The target is galactose-6-phosphate isomerase subunit LacA.

Target sequence: MKVVIGADKDGAQAKDDLIKVLNSEGYEILDLSKEGQDFVDVAVAVAKETLKETDNGKDKSEEAARGIVIDKWGTDAFMAANKLKYVICANVSDEHSARMTRRHNGALMITLGTAVVGPELLISCAQAYLEAPFDAGRHMVRIDMVNKMA

Starting binder sequence: SKEEKYDAMDLLAFLQHTIDQIKAMIAARKAAGDSGENKKAVKLLKAMLKEYQKSYDALLKEFNKMPPLN

A model of the two together, with the target as the first chain:
């Protein structure tokens, strides 16, 4: 599975620590973080790169890419990414929410705030999100339904 | 149809989960203090919350017009 990651200055250390863990677990990491660039633009780039591995937001395979964005609060990336067609971006602060946003909503990406979760919980949330399958069942939102709202 | 009503239920649940996330983010930013950055973030989150709530309310009206599932 490809994991597209972005962080600003506040998220940089958490991102580096997370990348070490995810590399050891066999994930392919693409880091789009760029010093001096507007973090909203980094978050949008993560969303767009992650979407390339989809068919209009629908996963092409079980190994579809997922996005993770880290800053102080997780607010700006959440708001920016959710304006994009075909994107469901979740702000998560616990393992259960991280797992359920993928299982039930098929979240393309998550945001994590370093002021919201501690270093170990941040990694646990990312792992829970990445390990979770997208469930195709009665209790599942589909991206085509979300797009019809817009 | 029964399928359309189940789809609406799933979408209502998604909208509610998103609304809850926005409310939690507003609460966290308010608890962090009244800095200009926090106030700006809260203002933007409240605008987003209003849009999601509007979508939820509209879908709920359409859902309530659909035949019962039983």
């Amino acid at each position: 599975m490809k994991v597209v990651i972005g962080a600003d200055k506040d998220g940089a250390q958490a991102k580096d620590d997370l990348i070490k863990v995810l590399n050891s677990e066999g994930y392919e990491i693409l880091d789009l973080s760029k010093e001096g660039q507007d973090f909203v633009d980094v978050a949008v780039a993560v969303a767009k790169e992650t979407l390339k591995e989809t068919d209009n937001g629908k996963d092409k395979s079980e190994e579809a890419a997922r996005g993770i964005v880290i800053d102080k609060w997780g607010t700006d990336a959440f708001m920016a990414a959710n304006k994009l067609k075909y994107v469901i971006c979740a702000n998560v602060s616990d393992e259960h929410s991280a797992r359920m946003t993928r299982r039930h909503n098929g979240a393309l990406m998550i945001t994590l705030g370093t002021a919201v979760v501690g270093p170990e919980l941040l990694i646990s949330c990312a792992q829970a999100y990445l390990e979770a399958p997208f469930d195709a069942g009665r209790h599942m939102v589909r991206i085509d339904m979300v797009n019809k709202m817009a | 149809s029964k399928e359309e009503k189940y789809d609406a239920m799933d979408l209502l649940a998604f909208l509610q989960h998103t609304i809850d996330q926005i409310k939690a983010m507003i609460a966290a930013r308010k608890a962090a203090g009244d800095s200009g950055e926090n106030k700006k973030a809260v203002k933007l989150l409240k605008a987003m919350l209003k849009e999601y709530q509007k979508s939820y309310d509209a879908l709920l009206k359409e859902f309530n017009k659909m035949p019962p599932l039983n």

All structures here, and all verdicts on whether binding rises, falls or holds, are computed rather than measured.

## Design 1: binder positions 7 and 11

With Asp7→Glu and Leu11→Tyr, our model estimates diminished binding relative to the starting binder, our baseline. Glu7 still touches target Met145 and reaches Val141, but lacks the aspartate's salt bridge to target Arg142. Tyr11 keeps target Val146 and adds Val141, while giving up Met145 and Met149. The lost charge pairing and methionine contacts may both matter. Neither substitution is kept.

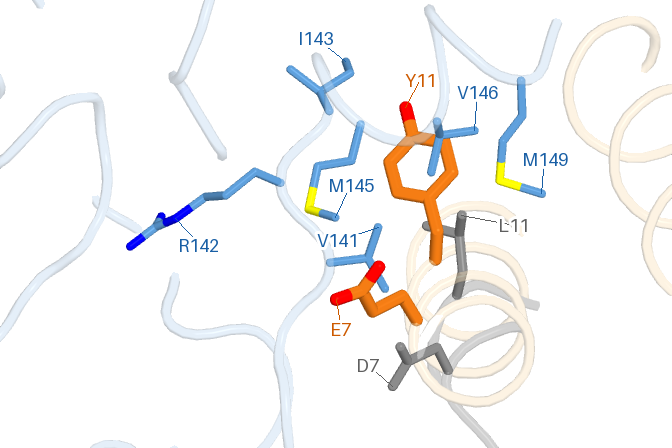
Leu11→Tyr and Asp7→Glu near target Val141, Arg142, Met145, Val146 and Met149, with old side chains gray, new ones orange and target residues blue. These views use one predicted model apiece and draw its polar contacts as dashes; the text follows the consensus of the predictions, so the two can differ.

## Design 2: binder positions 6, 32 and 45

Following Tyr6→Phe, Ala32→Lys and Leu45→Met, the binder is predicted to bind much more weakly. In the baseline, Tyr6 lies against target Arg138, Ala32 against target Trp73, and Leu45 against target Thr75 and Met79. The variant cannot be placed reliably, so there are no new contacts to explain the loss. The baseline stands.

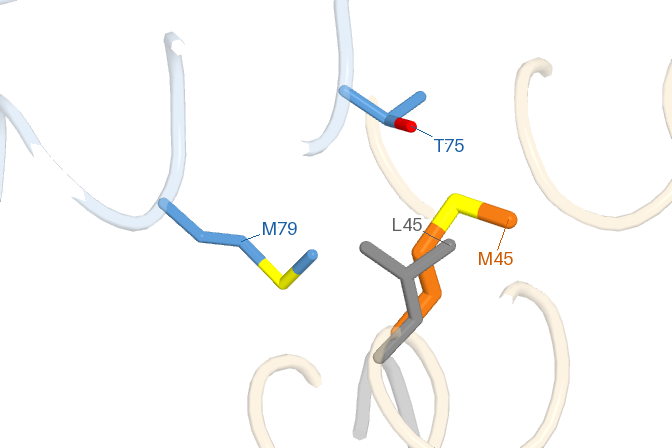
Leu45→Met beside target Thr75 and Met79.

## Design 3: binder positions 10, 29 and 48

For the Asp10→Tyr, Arg29→Val and Met48→His variant, predicted affinity declines sharply, and it is dropped. Its binding position is uncertain. Valine cannot reproduce Arg29's side-chain hydrogen bond to target Thr75, and histidine is more polar than the methionine covering target Phe78 and Met79. Tyrosine also adds bulk where Asp10 meets target His139 and Met140. Any of these could contribute.

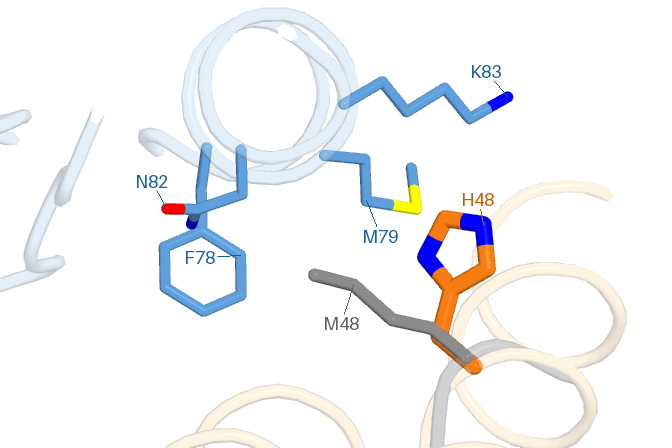
Met48→His near target Phe78, Met79, Asn82 and Lys83, with the variant laid onto the baseline pose.

## Design 4: binder positions 15, 29 and 45

Together, Leu15→Phe, Arg29→Asn and Leu45→Ile appear to impair binding severely in the model. No dependable complex emerges, and none is retained. Asparagine can form hydrogen bonds but may be too short to lie along target Trp73 and reach Thr75 as arginine does. The other substitutions reshape greasy side chains that meet target Met149 (from position 15) and Thr75 and Met79 (from position 45).

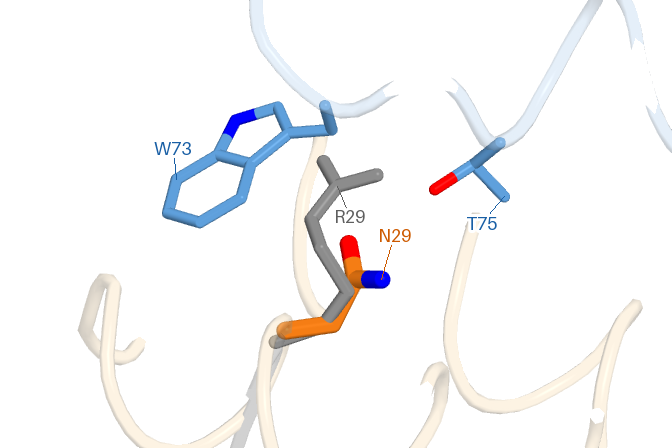
Arg29→Asn near target Trp73 and Thr75, with the variant superimposed on the baseline pose.

## Design 5: binder positions 7 and 32

The variant carrying Asp7→Gln and Ala32→Tyr is expected to associate less readily than the baseline. Tyr32 stays against target Trp73 and adds a hydrogen bond to the backbone of target Ala115. Neutral Gln7, however, loses both the salt bridge to target Arg142 and the contact with Met145, and finds no stable partner. That loss plausibly outweighs the new hydrogen bond. Both are set aside.

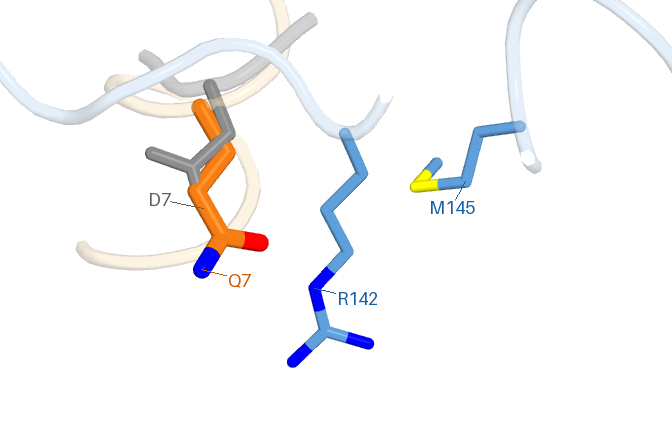
Asp7→Gln with target Arg142 and Met145.

## Design 6: binder positions 10 and 29

For Asp10→Glu with Arg29→Tyr, our model estimates greatly diminished binding, so the baseline stays. Glutamate preserves the charge beside target His139 and Met140 but extends it farther. Tyrosine replaces a flexible, charged chain with a rigid ring near target Trp73 and Thr75. Without a trustworthy arrangement of the complex, we cannot tell which is less well tolerated.

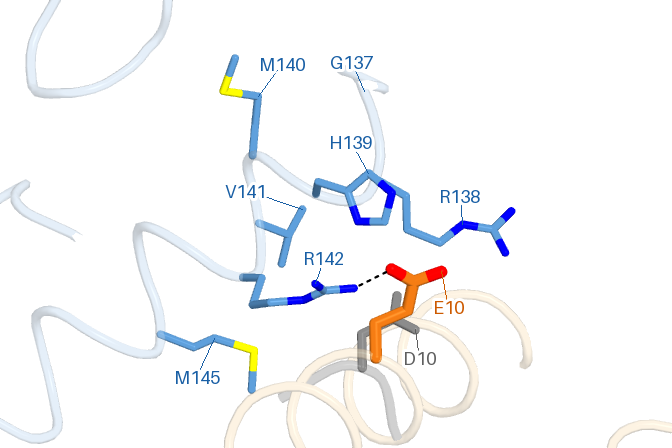
Asp10→Glu beside the target stretch from Gly137 to Arg142, and Met145.

## Design 7: binder positions 14, 21 and 45

After Phe14→Ile, Gln21→Glu and Leu45→Arg, modelled binding is far weaker, and all are discarded. The binder has no clear placement. Isoleucine removes the ring that spans target Ile88, Asn105, Val141 and Val146. Glutamate puts a charge where Gln21 hydrogen-bonds to the backbone of target Asn91, and arginine puts another against target Met79. Burying unpaired charges could be costly.

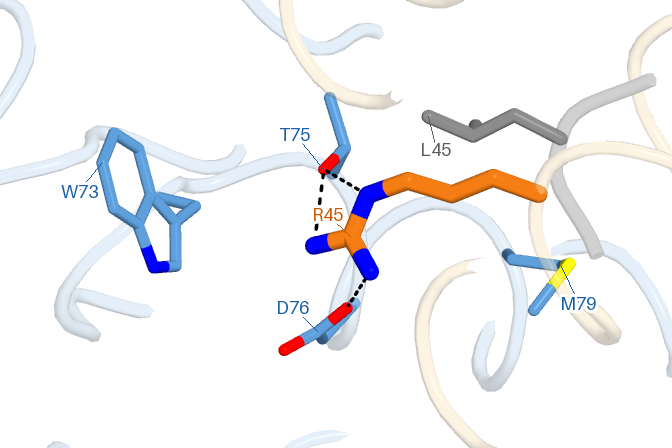
Leu45→Arg near target Trp73, Thr75, Asp76 and Met79.

## Design 8: binder positions 11 and 21

With Leu11→Trp and Gln21→Tyr, computed affinity falls steeply, and neither is carried forward. Both introduce large rings at occupied sites: Leu11 sits against target Met145, Val146 and Met149, and Gln21 against target Ala90 and the Asn91 backbone. Crowding is a reasonable guess, though the predicted complex is too uncertain to show it.

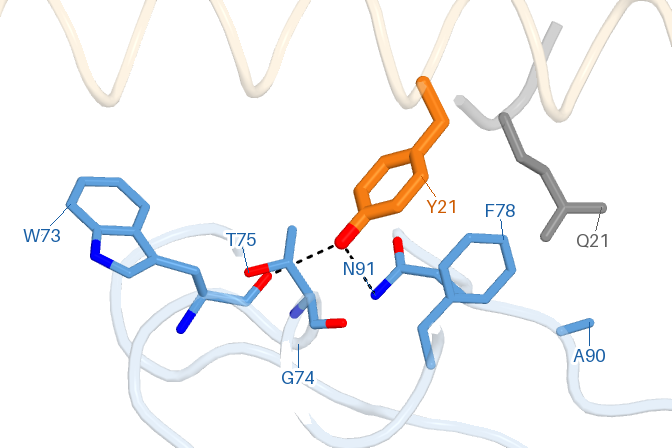
Gln21→Tyr among target Trp73, Thr75, Phe78, Ala90 and Asn91.

## Design 9: binder positions 6, 14 and 45

Combining Tyr6→Leu, Phe14→Asp and Leu45→Ile appears to weaken predicted binding greatly, leaving the baseline unchanged. The model finds no convincing fit. Asp14 is the most drastic change, a small charged group replacing a ring among target Ile88, Val141 and Val146. Its effect cannot be separated from the changes facing target Arg138 and Met79.

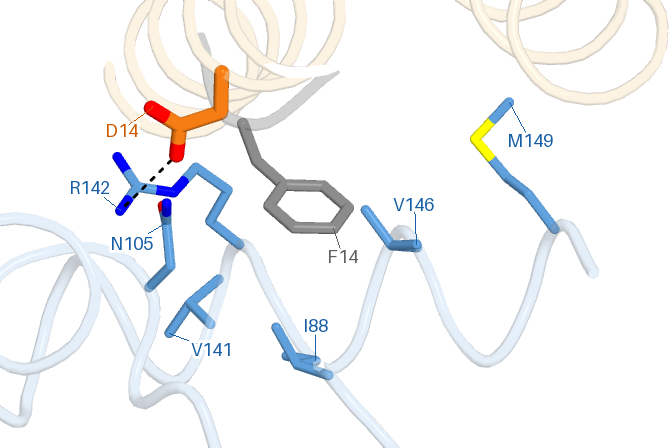
Phe14→Asp near target Ile88, Asn105, Val141 and Val146.

## Design 10: binder positions 28, 38 and 44

The Ala28→Met, Asn38→Phe and Leu44→Lys variant is predicted to associate far less readily and is not kept. Ala28 and Asn38 only graze target Trp73, so larger side chains might either fill space or collide there. Lysine brings a charge to Leu44's nonpolar contact with target Met79. The variant's position is unresolved, which leaves the cause open.

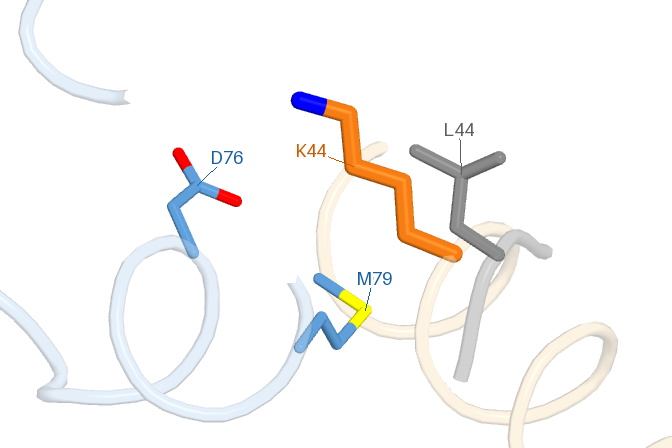
Leu44→Lys beside target Asp76 and Met79.

## Design 11: binder positions 11 and 25

With Leu11→Ala and Met25→Phe, our model estimates reduced binding. Phe25 retains target Phe78 and Asn91 and adds Gly74 and Thr75. Ala11 loses the leucine's contacts with target Met145, Val146 and Met149, and merely brushes Arg142. The binder also shifts, and its Leu15 leaves target Met149. Thinner coverage of this hydrophobic target helix may explain the decline. The baseline remains.

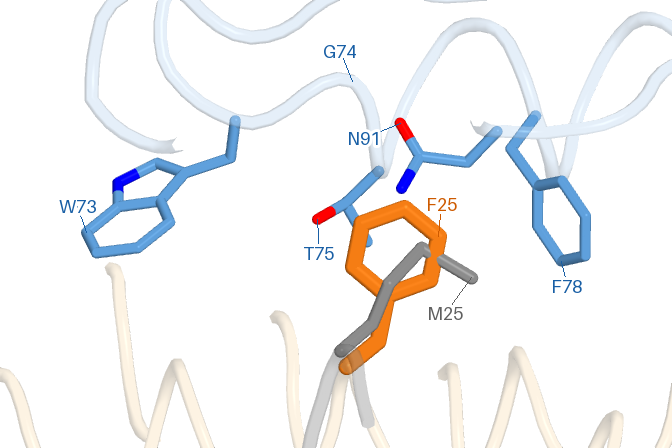
Met25→Phe with target Trp73, Gly74, Thr75, Phe78 and Asn91.

## Design 12: binder positions 10, 22 and 48

Following Asp10→Thr, Ile22→Val and Met48→Gln, the binder is expected to bind much more weakly. Thr10 trades target His139 and Met140 for Val141 and Met145, while Val22 keeps its contact with target Phe78. Polar Gln48 makes no lasting contact where methionine covers target Phe78 and Met79, and binder Arg29 loses its hydrogen bond to target Thr75. Losses at both ends of the interface probably add up. None of these substitutions is adopted.

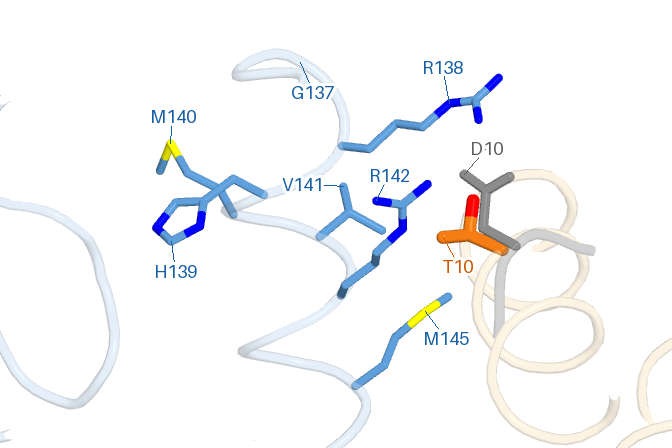
Asp10→Thr near target His139, Met140, Val141 and Met145.

## Design 13: binder positions 15, 28 and 29

For Leu15→Ile, Ala28→Val and Arg29→Phe, predicted affinity declines markedly, and the baseline holds. No reliable bound structure is available. Phenylalanine cannot supply the side-chain hydrogen bond to target Thr75, and every design so far that replaces Arg29 fares badly, though always alongside other substitutions. The changes facing target Met149 and Trp73, at positions 15 and 28, cannot be judged separately.

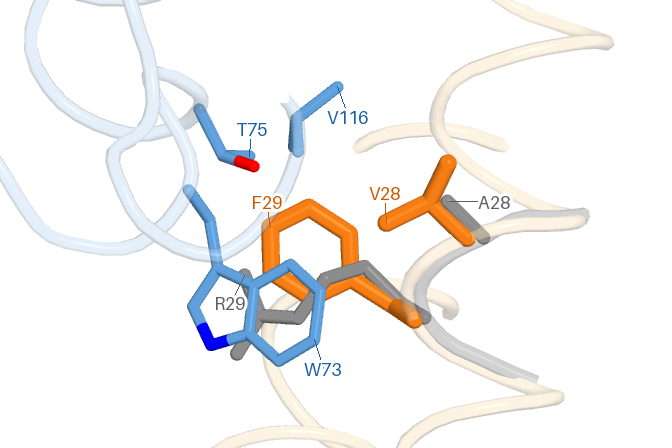
Arg29→Phe and Ala28→Val near target Trp73, Thr75 and Val116, with the variant laid onto the baseline pose.

## Design 14: binder positions 7 and 25

Pairing Asp7→Gln with Met25→Phe appears to impair modelled binding. Phe25 again adds target Gly74 and Thr75 to Phe78 and Asn91. Gln7 touches only target Val141, without the salt bridge to Arg142, and binder Leu11 gains target Arg142 but loses Met149. As in design 5, extra contacts elsewhere seem not to compensate for changes around position 7, although Phe25 could carry its own cost. Neither is kept.

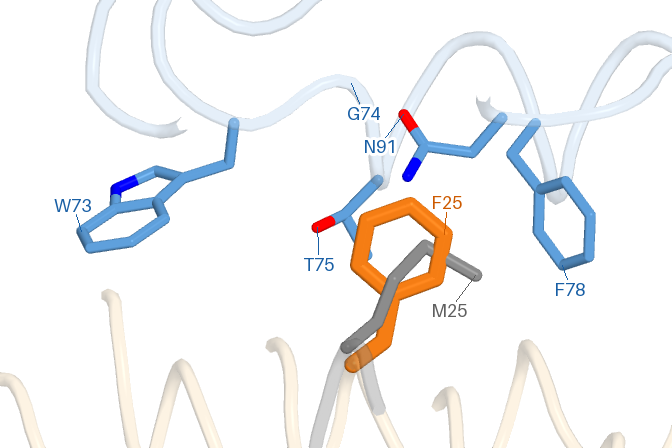
Met25→Phe alongside target Gly74, Thr75, Phe78 and Asn91.

## Design 15: binder positions 7 and 41

With Asp7→Glu and Ala41→Ile, the binder is computed to associate far less readily, so both are dropped. Its placement is doubtful. Ala41 sits at the very edge of contact with target Thr75, and a branched side chain may not fit there. Design 1 also carries Glu7 with a smaller decline, which casts suspicion on Ile41 without isolating it.

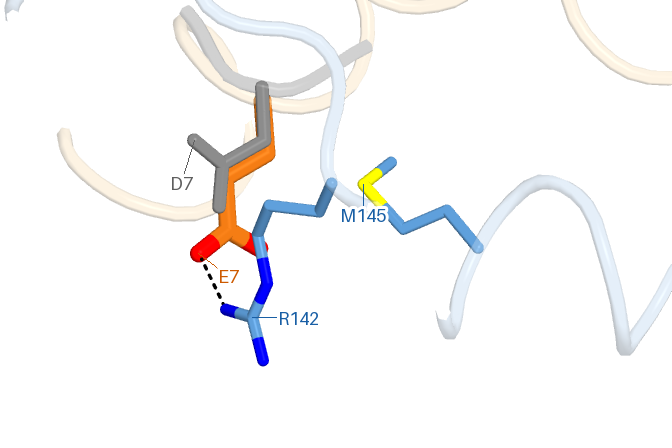
Asp7→Glu near target Arg142 and Met145.

## Design 16: binder positions 10, 25 and 32

For Asp10→Gly, Met25→Leu and Ala32→Thr, our model estimates a large loss of binding, and the baseline is retained. Glycine removes the side chain facing target His139 and Met140 and may loosen the binder's first helix. Leucine and threonine add branching beside target Phe78 and Trp73, respectively. These remain possibilities, since the model settles on no credible complex.

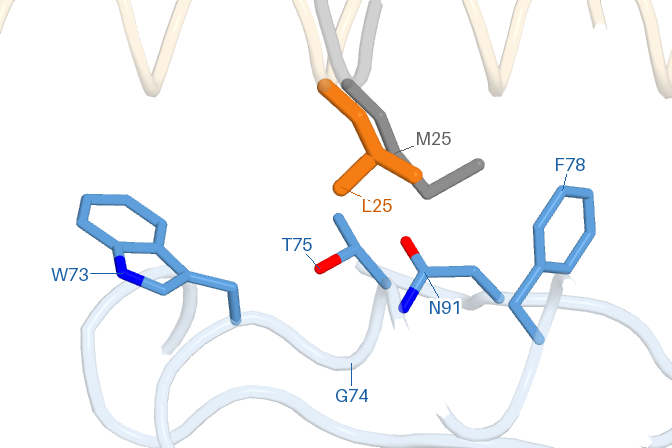
Met25→Leu near target Trp73, Phe78 and Asn91.

## Design 17: binder positions 14, 17 and 28

Following Phe14→Tyr, His17→Met and Ala28→Ile, the binder is predicted to bind more strongly. Tyr14 keeps a ring against target Ile88 and Asn105, exchanging Val141 and Val146 for Ile143. Where His17 scarcely reaches target Asn105, the flexible, nonpolar Met17 rests against target Met100 and Thr101. Ile28 turns a glancing contact with target Trp73 into a fuller one and adds Val116.

Filling these underused sites with hydrophobic side chains is a likely reason, though no single substitution can be credited. All three enter the new baseline.

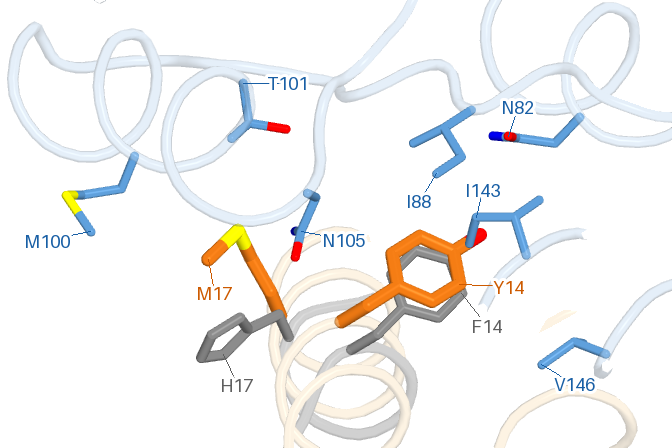
Phe14→Tyr and His17→Met among target Ile88, Met100, Thr101, Asn105 and Ile143.

## Design 18: binder positions 7 and 11

When Asp7→Glu and Leu11→Val are added to that baseline, predicted affinity improves. Asp7 in this background touches target Arg142 without a salt bridge. The longer Glu7 forms one and also contacts target His139 and Met145. Val11 keeps target Arg142 and Met145 while giving up Val146.

Glu7 also appears in two designs with weaker predicted binding, so its value seems to depend on context. The compact valine, or the substitutions from design 17, may let it reach its partner. Both substitutions are kept.

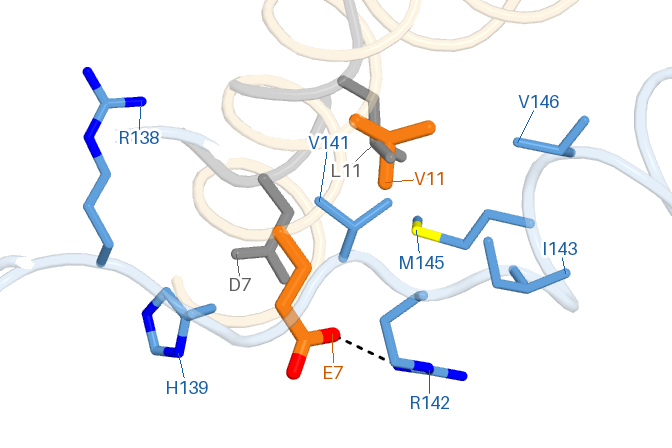
Leu11→Val and Asp7→Glu near target His139, Arg142, Met145 and Val146.

## What the predictions favor

Design 18 is the best overall, with a confidently modelled interface and far stronger predicted binding than the start. It carries Asp7→Glu, Leu11→Val, Phe14→Tyr, His17→Met and Ala28→Ile.

Final binder sequence: SKEEKYEAMDVLAYLQMTIDQIKAMIAIRKAAGDSGENKKAVKLLKAMLKEYQKSYDALLKEFNKMPPLN

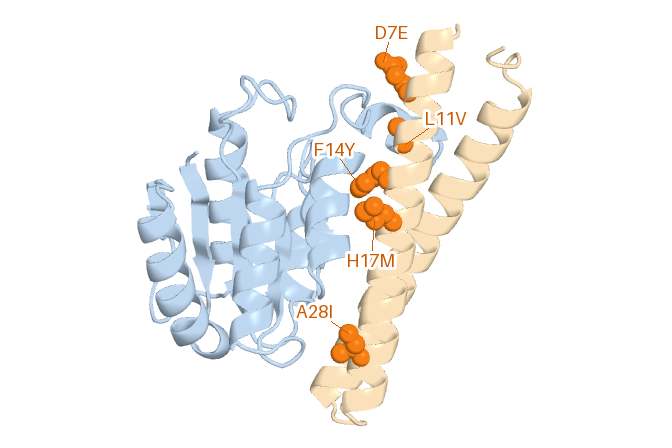
The whole final complex, with the target pale blue, the binder pale orange and side chains that differ from the start as orange spheres.

The predictions favor acidic residues early in the binder's first helix. Glu7 pairs with target Arg142, while Asp10 pairs with target Arg138 and hydrogen-bonds to the His139 backbone. Next to these, they favor a compact hydrophobic residue at binder position 11 against target Met145, an aromatic ring at 14 against target Ile88 and Asn105, and methionine at 17 against target Met100 and Thr101.

Farther along, binder Gln21 and Arg29 supply hydrogen bonds to the target's Asn91 backbone and Thr75, respectively, and Ile28 covers target Trp73 and Val116. The target's Phe78 and Met79 patch suits nonpolar side chains, provided by binder Ile22, Met25, Leu44, Leu45 and Met48.

The predictions disfavor removing the charge at binder position 7, using alanine or a large ring at 11, losing the ring at 14, and placing polar or charged groups at 44, 45 or 48. They also argue for leaving binder Asp10, Gln21 and Arg29 alone. Every design combines substitutions, so each of these preferences is an inference from groups of changes.